User: How can a small helical binder grip a surface where oily and aromatic side chains lie among serines and charged groups? The target is a bacterial antirestriction protein.

Target sequence: MFTLQEQESTVIKTNLVNSRGRSTFWRFYFGTVPDWQRIEGDIFNMMAKLCNRYQGAFWEFSMLSNGGAFIWPDMLETSLHMFNPHNGNEAELSPEAAGIAVCLLVYSIWSFKTESSVLVEYFYQLRDYAMQHPEQAQIFRLID

Starting binder: MDLSGFPEKERSVVREIIEILEREHGPLSPEEIEKILKFLKKNAPVYREHSERGPPGLSRFFVRQLVVLAEEVFFSN

Structure prediction before any mutation:
């Protein structure tokens, strides 16, 4: 059981990375992670695995006020049908929430693969944002 | 199989991963099990870090992530 509602006093805010910051985003957040330049591609691949309708998109990069970061597909759909083949669960997620779910999965796998404590930190920083998100139940259902 | 190389609280997770892999990929030889256990031993510090940070219910989530990773490493054809 992943989704315990916790009472936290601090709201986590997001800010989009502007066009100037996009070129340095990956090195800034992930530059100490072995093979970090492959993380973005793995996120795209995970999105394609969980969303049959996904055929590519521009992705927004978001910074979290707690120090985390994530990316999400800039798609016109307000709701995407998602399916996780590993647990058999379906969810309807906005593009931002789909990005949260995909990044949670990828950050956890990469934390094991690369033995990187920074990815453990990013996983929990993103998980904390997901716990305050209006789509929390659907996000955690998908990744459970 | 000999799980004495793992702390007691981690042995049920390790056993579950092996059981899932055998269910999905068929019986594993002693040599295959040994290789997978060495791999999981390498991952134990990160798993422990997650266990200390997450609620008690996260173990099923991380079992799935470790199975996915082991499949990539040992069964990727």
């Amino acid at each position: 059981m992943f989704t315990l509602q916790e009472q936290e006093s601090t709201v986590i805010k997001t800010n989009l990375v502007n066009s100037r910051g996009r070129s340095t985003f990956w090195r800034f957040y992930f530059g100490t992670v072995p093979d970090w330049q492959r993380i973005e591609g793995d996120i795209f691949n995970m999105m394609a695995k969980l969303c049959n309708r996904y055929q590519g998109a521009f992705w927004e990069f978001s910074m979290l006020s707690n120090g985390g970061a994530f990316i999400w597909p800039d798609m016109l759909e307000t709701s995407l049908h998602m399916f996780n083949p590993h647990n058999g669960n379906e969810a309807e997620l906005s593009p931002e929430a789909a990005g949260i779910a995909v990044c949670l999965l990828v950050y956890s796998i990469w934390s094991f693969k690369t033995e990187s404590s920074v990815l453990v930190e990013y996983f929990y920083q993103l998980r904390d944002y997901a716990m305050q998100h209006p789509e929390q139940a659907q996000i955690f259902r998908l990744i459970d | 199989m000999d799980l004495s190389g793992f702390p007691e609280k981690e042995r049920s997770v390790v056993r579950e991963i092996i059981e899932i892999l055998e269910r999905e990929h068929g019986p594993l030889s002693p040599e295959e099990i040994e290789k997978i256990l060495k791999f999981l031993k390498k991952n134990a510090p990160v798993y422990r870090e997650h266990s200390e940070r997450g609620p008690p219910g996260l173990s099923r989530f991380f079992v799935r992530q470790l199975v996915v990773l082991a499949e990539e490493v040992f069964f990727s054809n």

Reply: It must cover nonpolar surface without stranding polar groups away from water or a partner. All structures and binding effects here are computed and would need testing at the bench. The binder has 77 residues, so higher numbers always belong to the target.

User: What about K42→T with F61→I? K42 forms a salt bridge with E115, and F61 rests against L105, S108, F123 and I143.

Reply: Computed binding goes down sharply, and no reliable pose emerges. Losing the charge pair, the broad ring or both may be responsible.

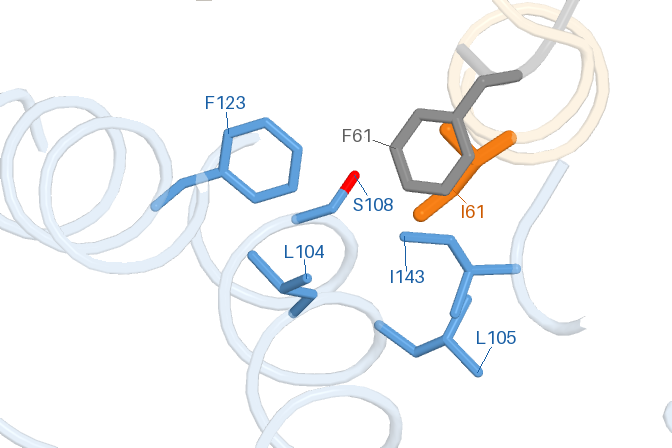
F61→I near target L105, F123 and I143, with the old side chain gray, the new one orange and target residues blue. Throughout, dashed lines are the polar contacts of just the one model drawn; only those that persist from model to model count as bonds in the text.

User: Binder N43 and Y47 both touch F112. How do N43→H and Y47→F fare?

Reply: They are predicted to be harmful. The binder's placement is uncertain, so contacts cannot explain why.

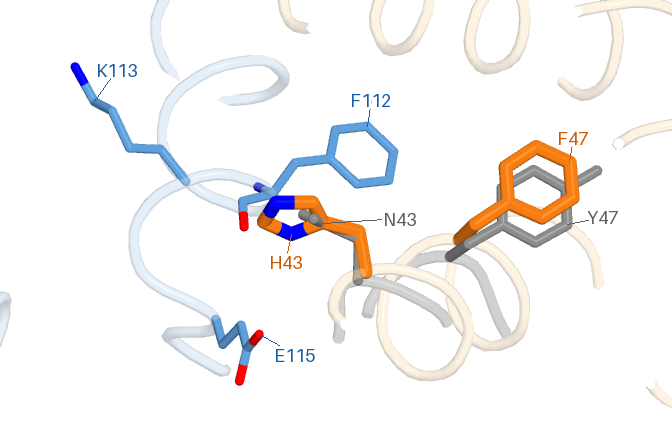
N43→H and Y47→F near target F112, K113 and E115.

User: And G54→I with G57→I? Loop residue G54 grazes Y124, while G57 in helix 3 has no lasting target contact.

Reply: Computed binding falls steeply, leaving no trustworthy pose. Glycine permits tight turns, which bulky isoleucine may distort.

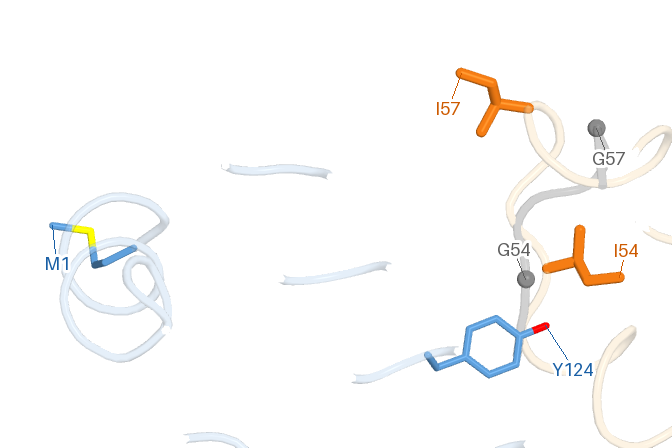
G54→I and G57→I with target M1 and Y124.

User: What of G57→F with Q65→L? Q65 touches I109 and hydrogen-bonds to S108 and the L105 backbone.

Reply: Computed binding goes down, and the pose is unresolved. Leucine cannot make those hydrogen bonds, though the lost glycine could also matter.

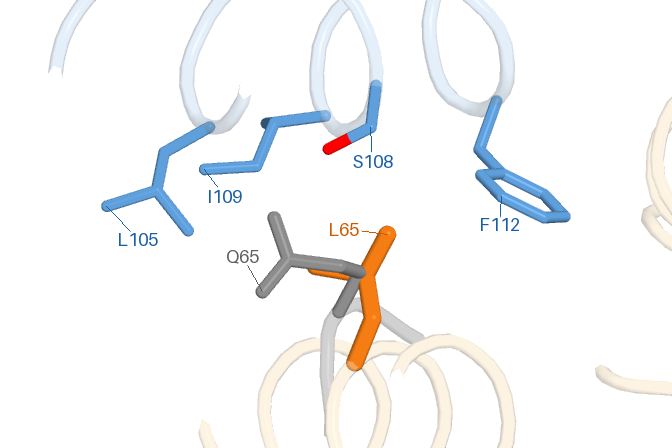
Q65→L among target L105, S108, I109 and F112.

User: Returning to the E115 salt bridge and the ring beside L105, what do K42→W and F61→K do?

Reply: They are predicted to be very harmful, with no dependable pose. Again both features disappear, and lysine probably suits the ring's oily surroundings poorly.

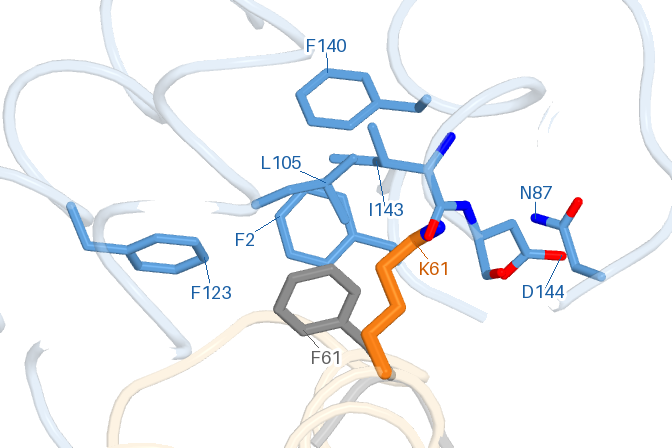
F61→K laid onto the earlier design's pose, near target L105, F123 and I143.

User: How about N43→G, beside F112, with E49→D? E49 hydrogen-bonds to S117 and touches V120.

Reply: Computed binding drops a long way. Without a credible pose, I can only suggest that glycine loosens helix 2 or that the shorter aspartate misses S117.

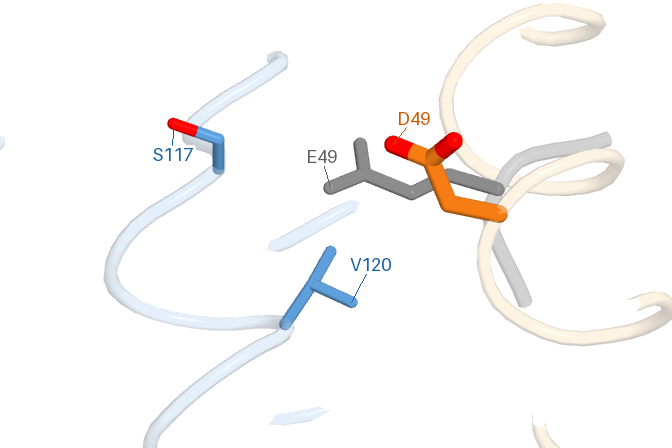
E49→D beside target S117 and V120.

User: Binder V46 lies against S111, F112 and E115, and L69 against F112 and K113. What follows from V46→E and L69→I?

Reply: A large fall in computed binding, with the geometry in doubt. Glutamate plausibly pays for partial burial next to the negatively charged E115.

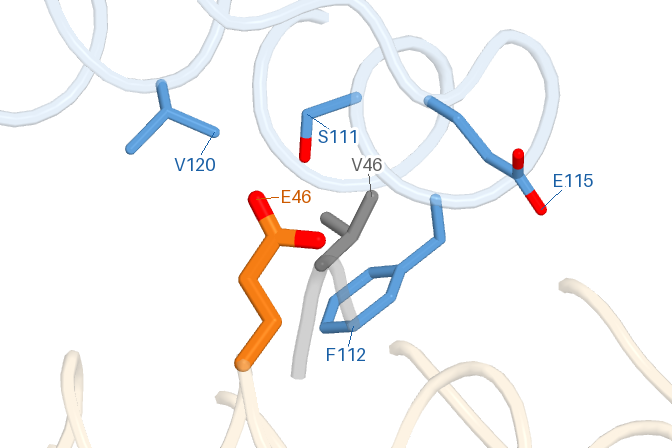
V46→E near target S111, F112, E115 and V120.

User: And R53→S with R64→Q? R53 pairs with E121 and leans on Y124, while R64 hydrogen-bonds to the H86 backbone.

Reply: This design is predicted to be strongly harmful to binding and has no settled pose. Shorter, neutral side chains may forfeit both reach and charge attraction.

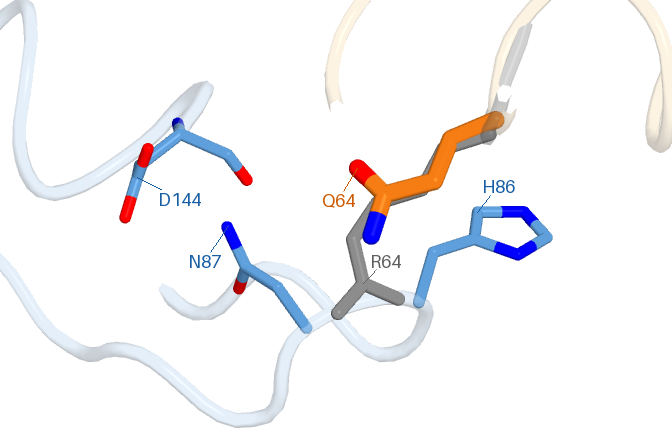
R64→Q laid onto the earlier design's pose, near target H86, N87 and D144.

User: What about R60→M with F62→Y? R60 only brushes D144, and F62 meets F112 and F123.

Reply: Computed binding goes far down. The placement is unreliable, but a hydroxyl among those rings might lack a partner.

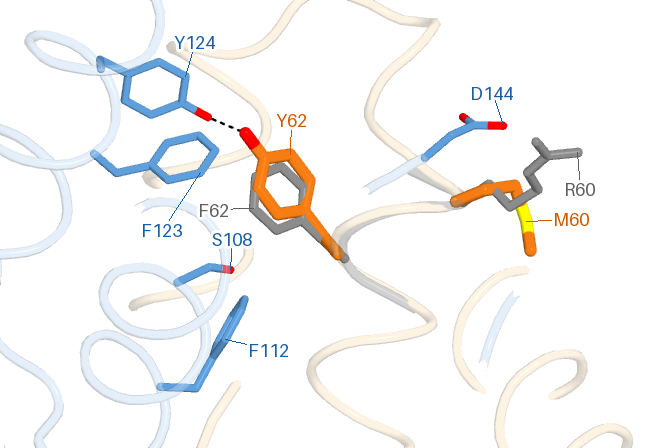
F62→Y and R60→M with target F112, F123 and D144.

User: Suppose F62→Y comes instead with V68→K, where valine touches H86?

Reply: That is also predicted to be very harmful, again without a clear pose. Suspicion falls on the shared tyrosine, although neither design isolates it.

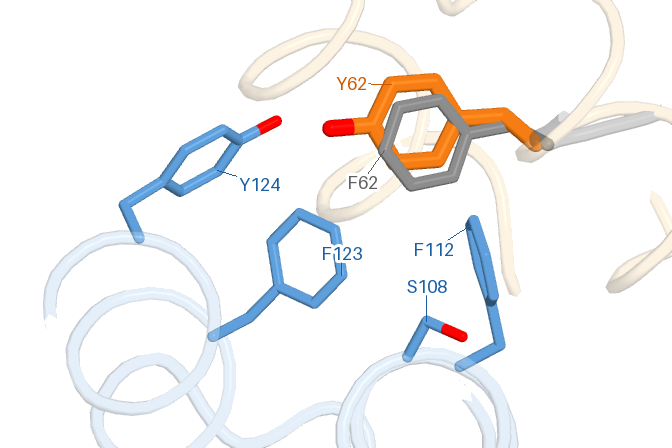
F62→Y laid onto the earlier design's pose, near target F112 and F123.

User: What about N43→Q, beside F112, with H50→Y? H50 touches F112, V120, F123 and Y124, hydrogen-bonds to S111 and Y124, and also bonds to Y124 through its backbone.

Reply: Computed binding goes up greatly, and this design displaces the starting binder as the current lead. Q43 still touches F112. Y50 gives up the side-chain hydrogen bond to Y124, keeps the other contacts and now also nestles against S111, while binder P55 reaches R127. The larger ring probably fills this aromatic patch better, though Q43 may share the credit.

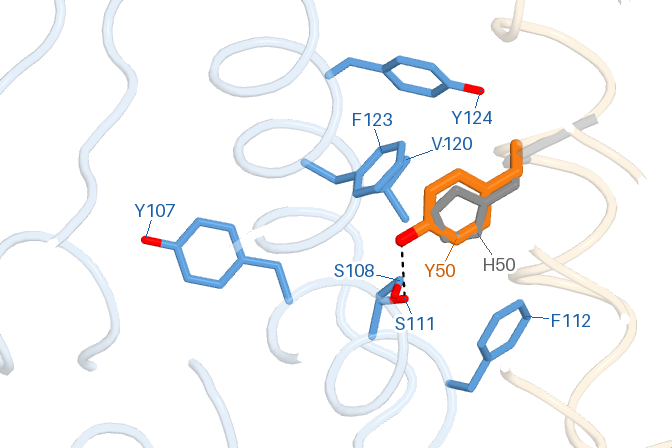
H50→Y among target S111, F112, V120, F123 and Y124.

User: On that lead, how do E49→D and L69→I fare? E49 contacts S117 and V120, and L69 contacts F112 and K113.

Reply: They are predicted to be harmful. D49 keeps V120 but loses S117, hydrogen bond included, while I69 adds I109. Elsewhere, binder E72 gains a salt bridge to K113, but G54 and P55 let go of Y124 and R127. Aspartate may be too short, and the new contacts apparently do not compensate.

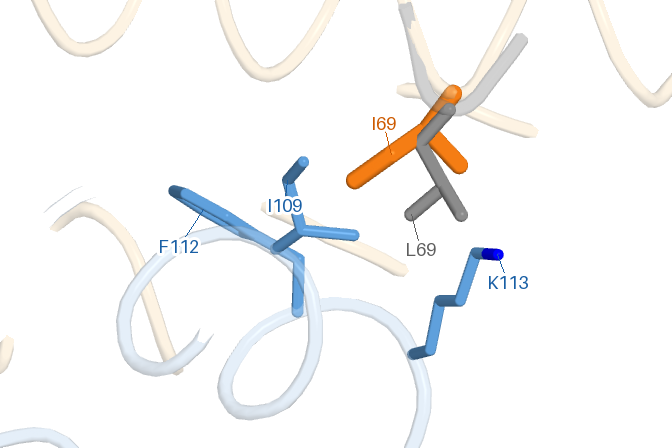
L69→I beside target I109, F112 and K113.

User: And V46→I with Q65→N? V46 sits against S111, F112 and E115, while Q65 touches I109 and bonds to S108 and the L105 backbone.

Reply: Computed binding rises, so both replacements join the current lead. I46 additionally reaches S116 and V120. N65 loses the L105 bond but retains S108 and I109. Isoleucine's extra carbon plausibly fills spare room while asparagine preserves a useful amide, but their effects cannot be separated.

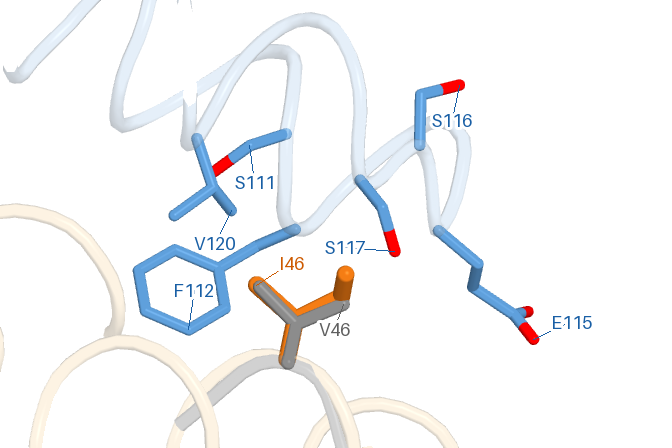
V46→I among target S111, F112, E115, S116 and V120.

User: What do Y50→F and E71→V do? Y50 hydrogen-bonds to S111 from the aromatic patch, and E71 only skims H86.

Reply: Computed binding goes down. F50 keeps the ring's packing and adds S108 but cannot hydrogen-bond to S111, and V71 makes no persistent contact. This suggests the hydroxyl matters, although valine could also weaken helix 3.

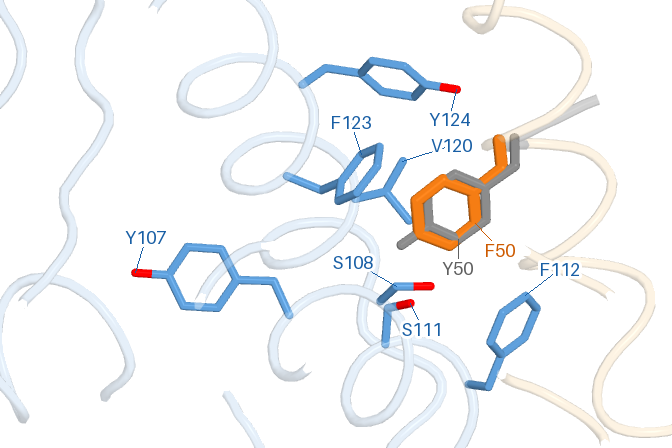
Y50→F near target S108, S111, F112 and Y124.

User: How about I46→T with N65→K? I46 spans S111, F112, E115, S116 and V120, while N65 bonds to S108 and touches I109.

Reply: The pair is predicted to be severely harmful. T46 retains only S111 and F112. K65 touches L105 and I109 and bonds to the I143 backbone instead of S108. Reduced nonpolar coverage and the missing serine bond are both plausible causes.

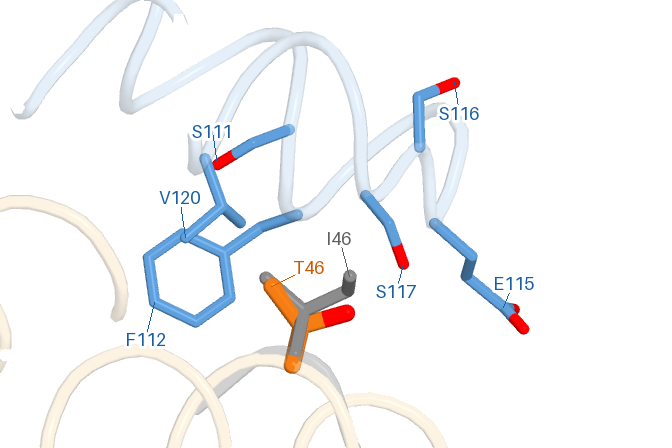
I46→T near target S111, F112, E115 and V120.

User: And E49→L with F62→L? E49 bonds to S117 and touches V120, while F62 meets F112 and F123.

Reply: Computed binding declines sharply. L49 still touches S117 and V120 but offers no hydrogen bond, and L62 loses F123. Leucine seems to supply neither glutamate's polarity nor phenylalanine's reach.

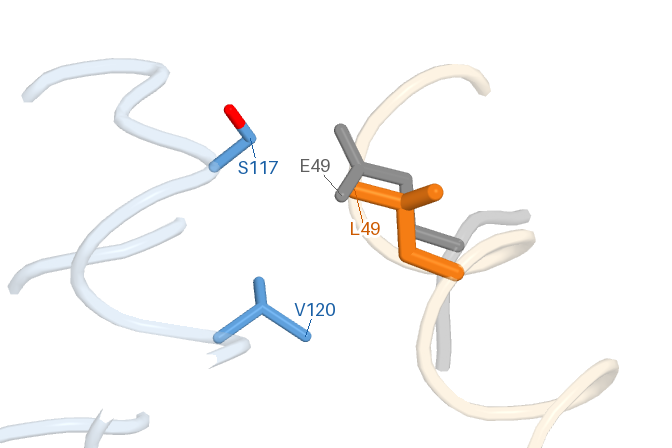
E49→L beside target S117 and V120.

User: What about E24→R with V68→I? E24 in helix 1 has no stable target contact, and V68 rests on H86 and I109.

Reply: These replacements are predicted to be helpful, and both enter the current lead. I68 keeps the same partners, R24 just grazes H86, and binder L58 gains R127 while R64 loses N87. A snugger fit or the altered charge might help, but the contacts do not settle it.

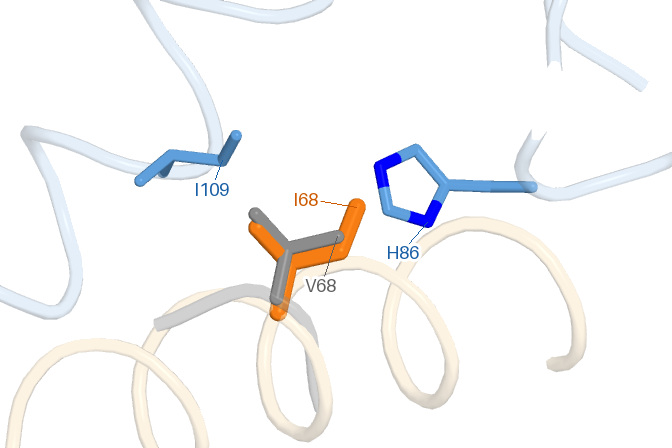
V68→I beside target H86 and I109.

User: Which design is best overall?

Reply: The one carrying E24→R, N43→Q, V46→I, H50→Y, Q65→N and V68→I. Its computed binding is far above the starting binder's, and its interface is confidently predicted.

Final sequence: MDLSGFPEKERSVVREIIEILERRHGPLSPEEIEKILKFLKKQAPIYREYSERGPPGLSRFFVRNLVILAEEVFFSN

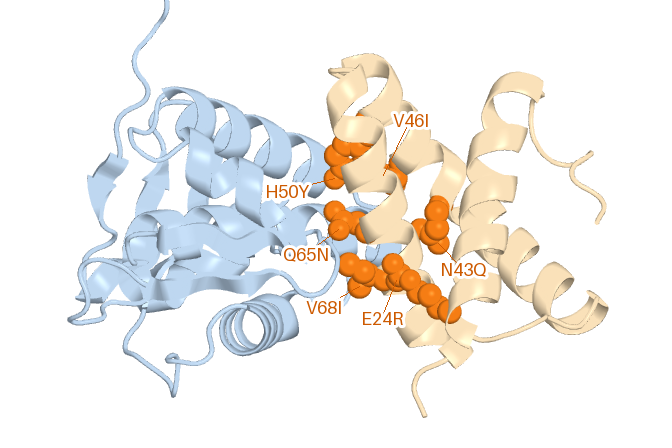
The whole final complex, with the target pale blue, the binder pale orange and side chains that differ from the start as orange spheres.

User: So what does this target want from a binder?

Reply: The predictions favor two helices covering the target's nonpolar surface around I109, F112, V120 and F123 while satisfying nearby serines. On binder helix 2, that means isoleucine at 46, tyrosine at 50 to combine packing with a bond to S111, and glutamate at 49 to reach S117. On helix 3, they favor phenylalanines at 61 and 62, a neutral amide at 65 for S108, and aliphatic side chains at 66, 68 and 69. Around this patch, binder K42, R53 and R60 pair with target E115, E121 and D144.

Because the replacements come in pairs, individual preferences remain inferences. The predictions argue against polar or charged groups at 46 and 61, tyrosine or leucine at 62, isoleucines in place of the glycines at 54 and 57, and side chains at 49, 50 or 65 that abandon their serine partners.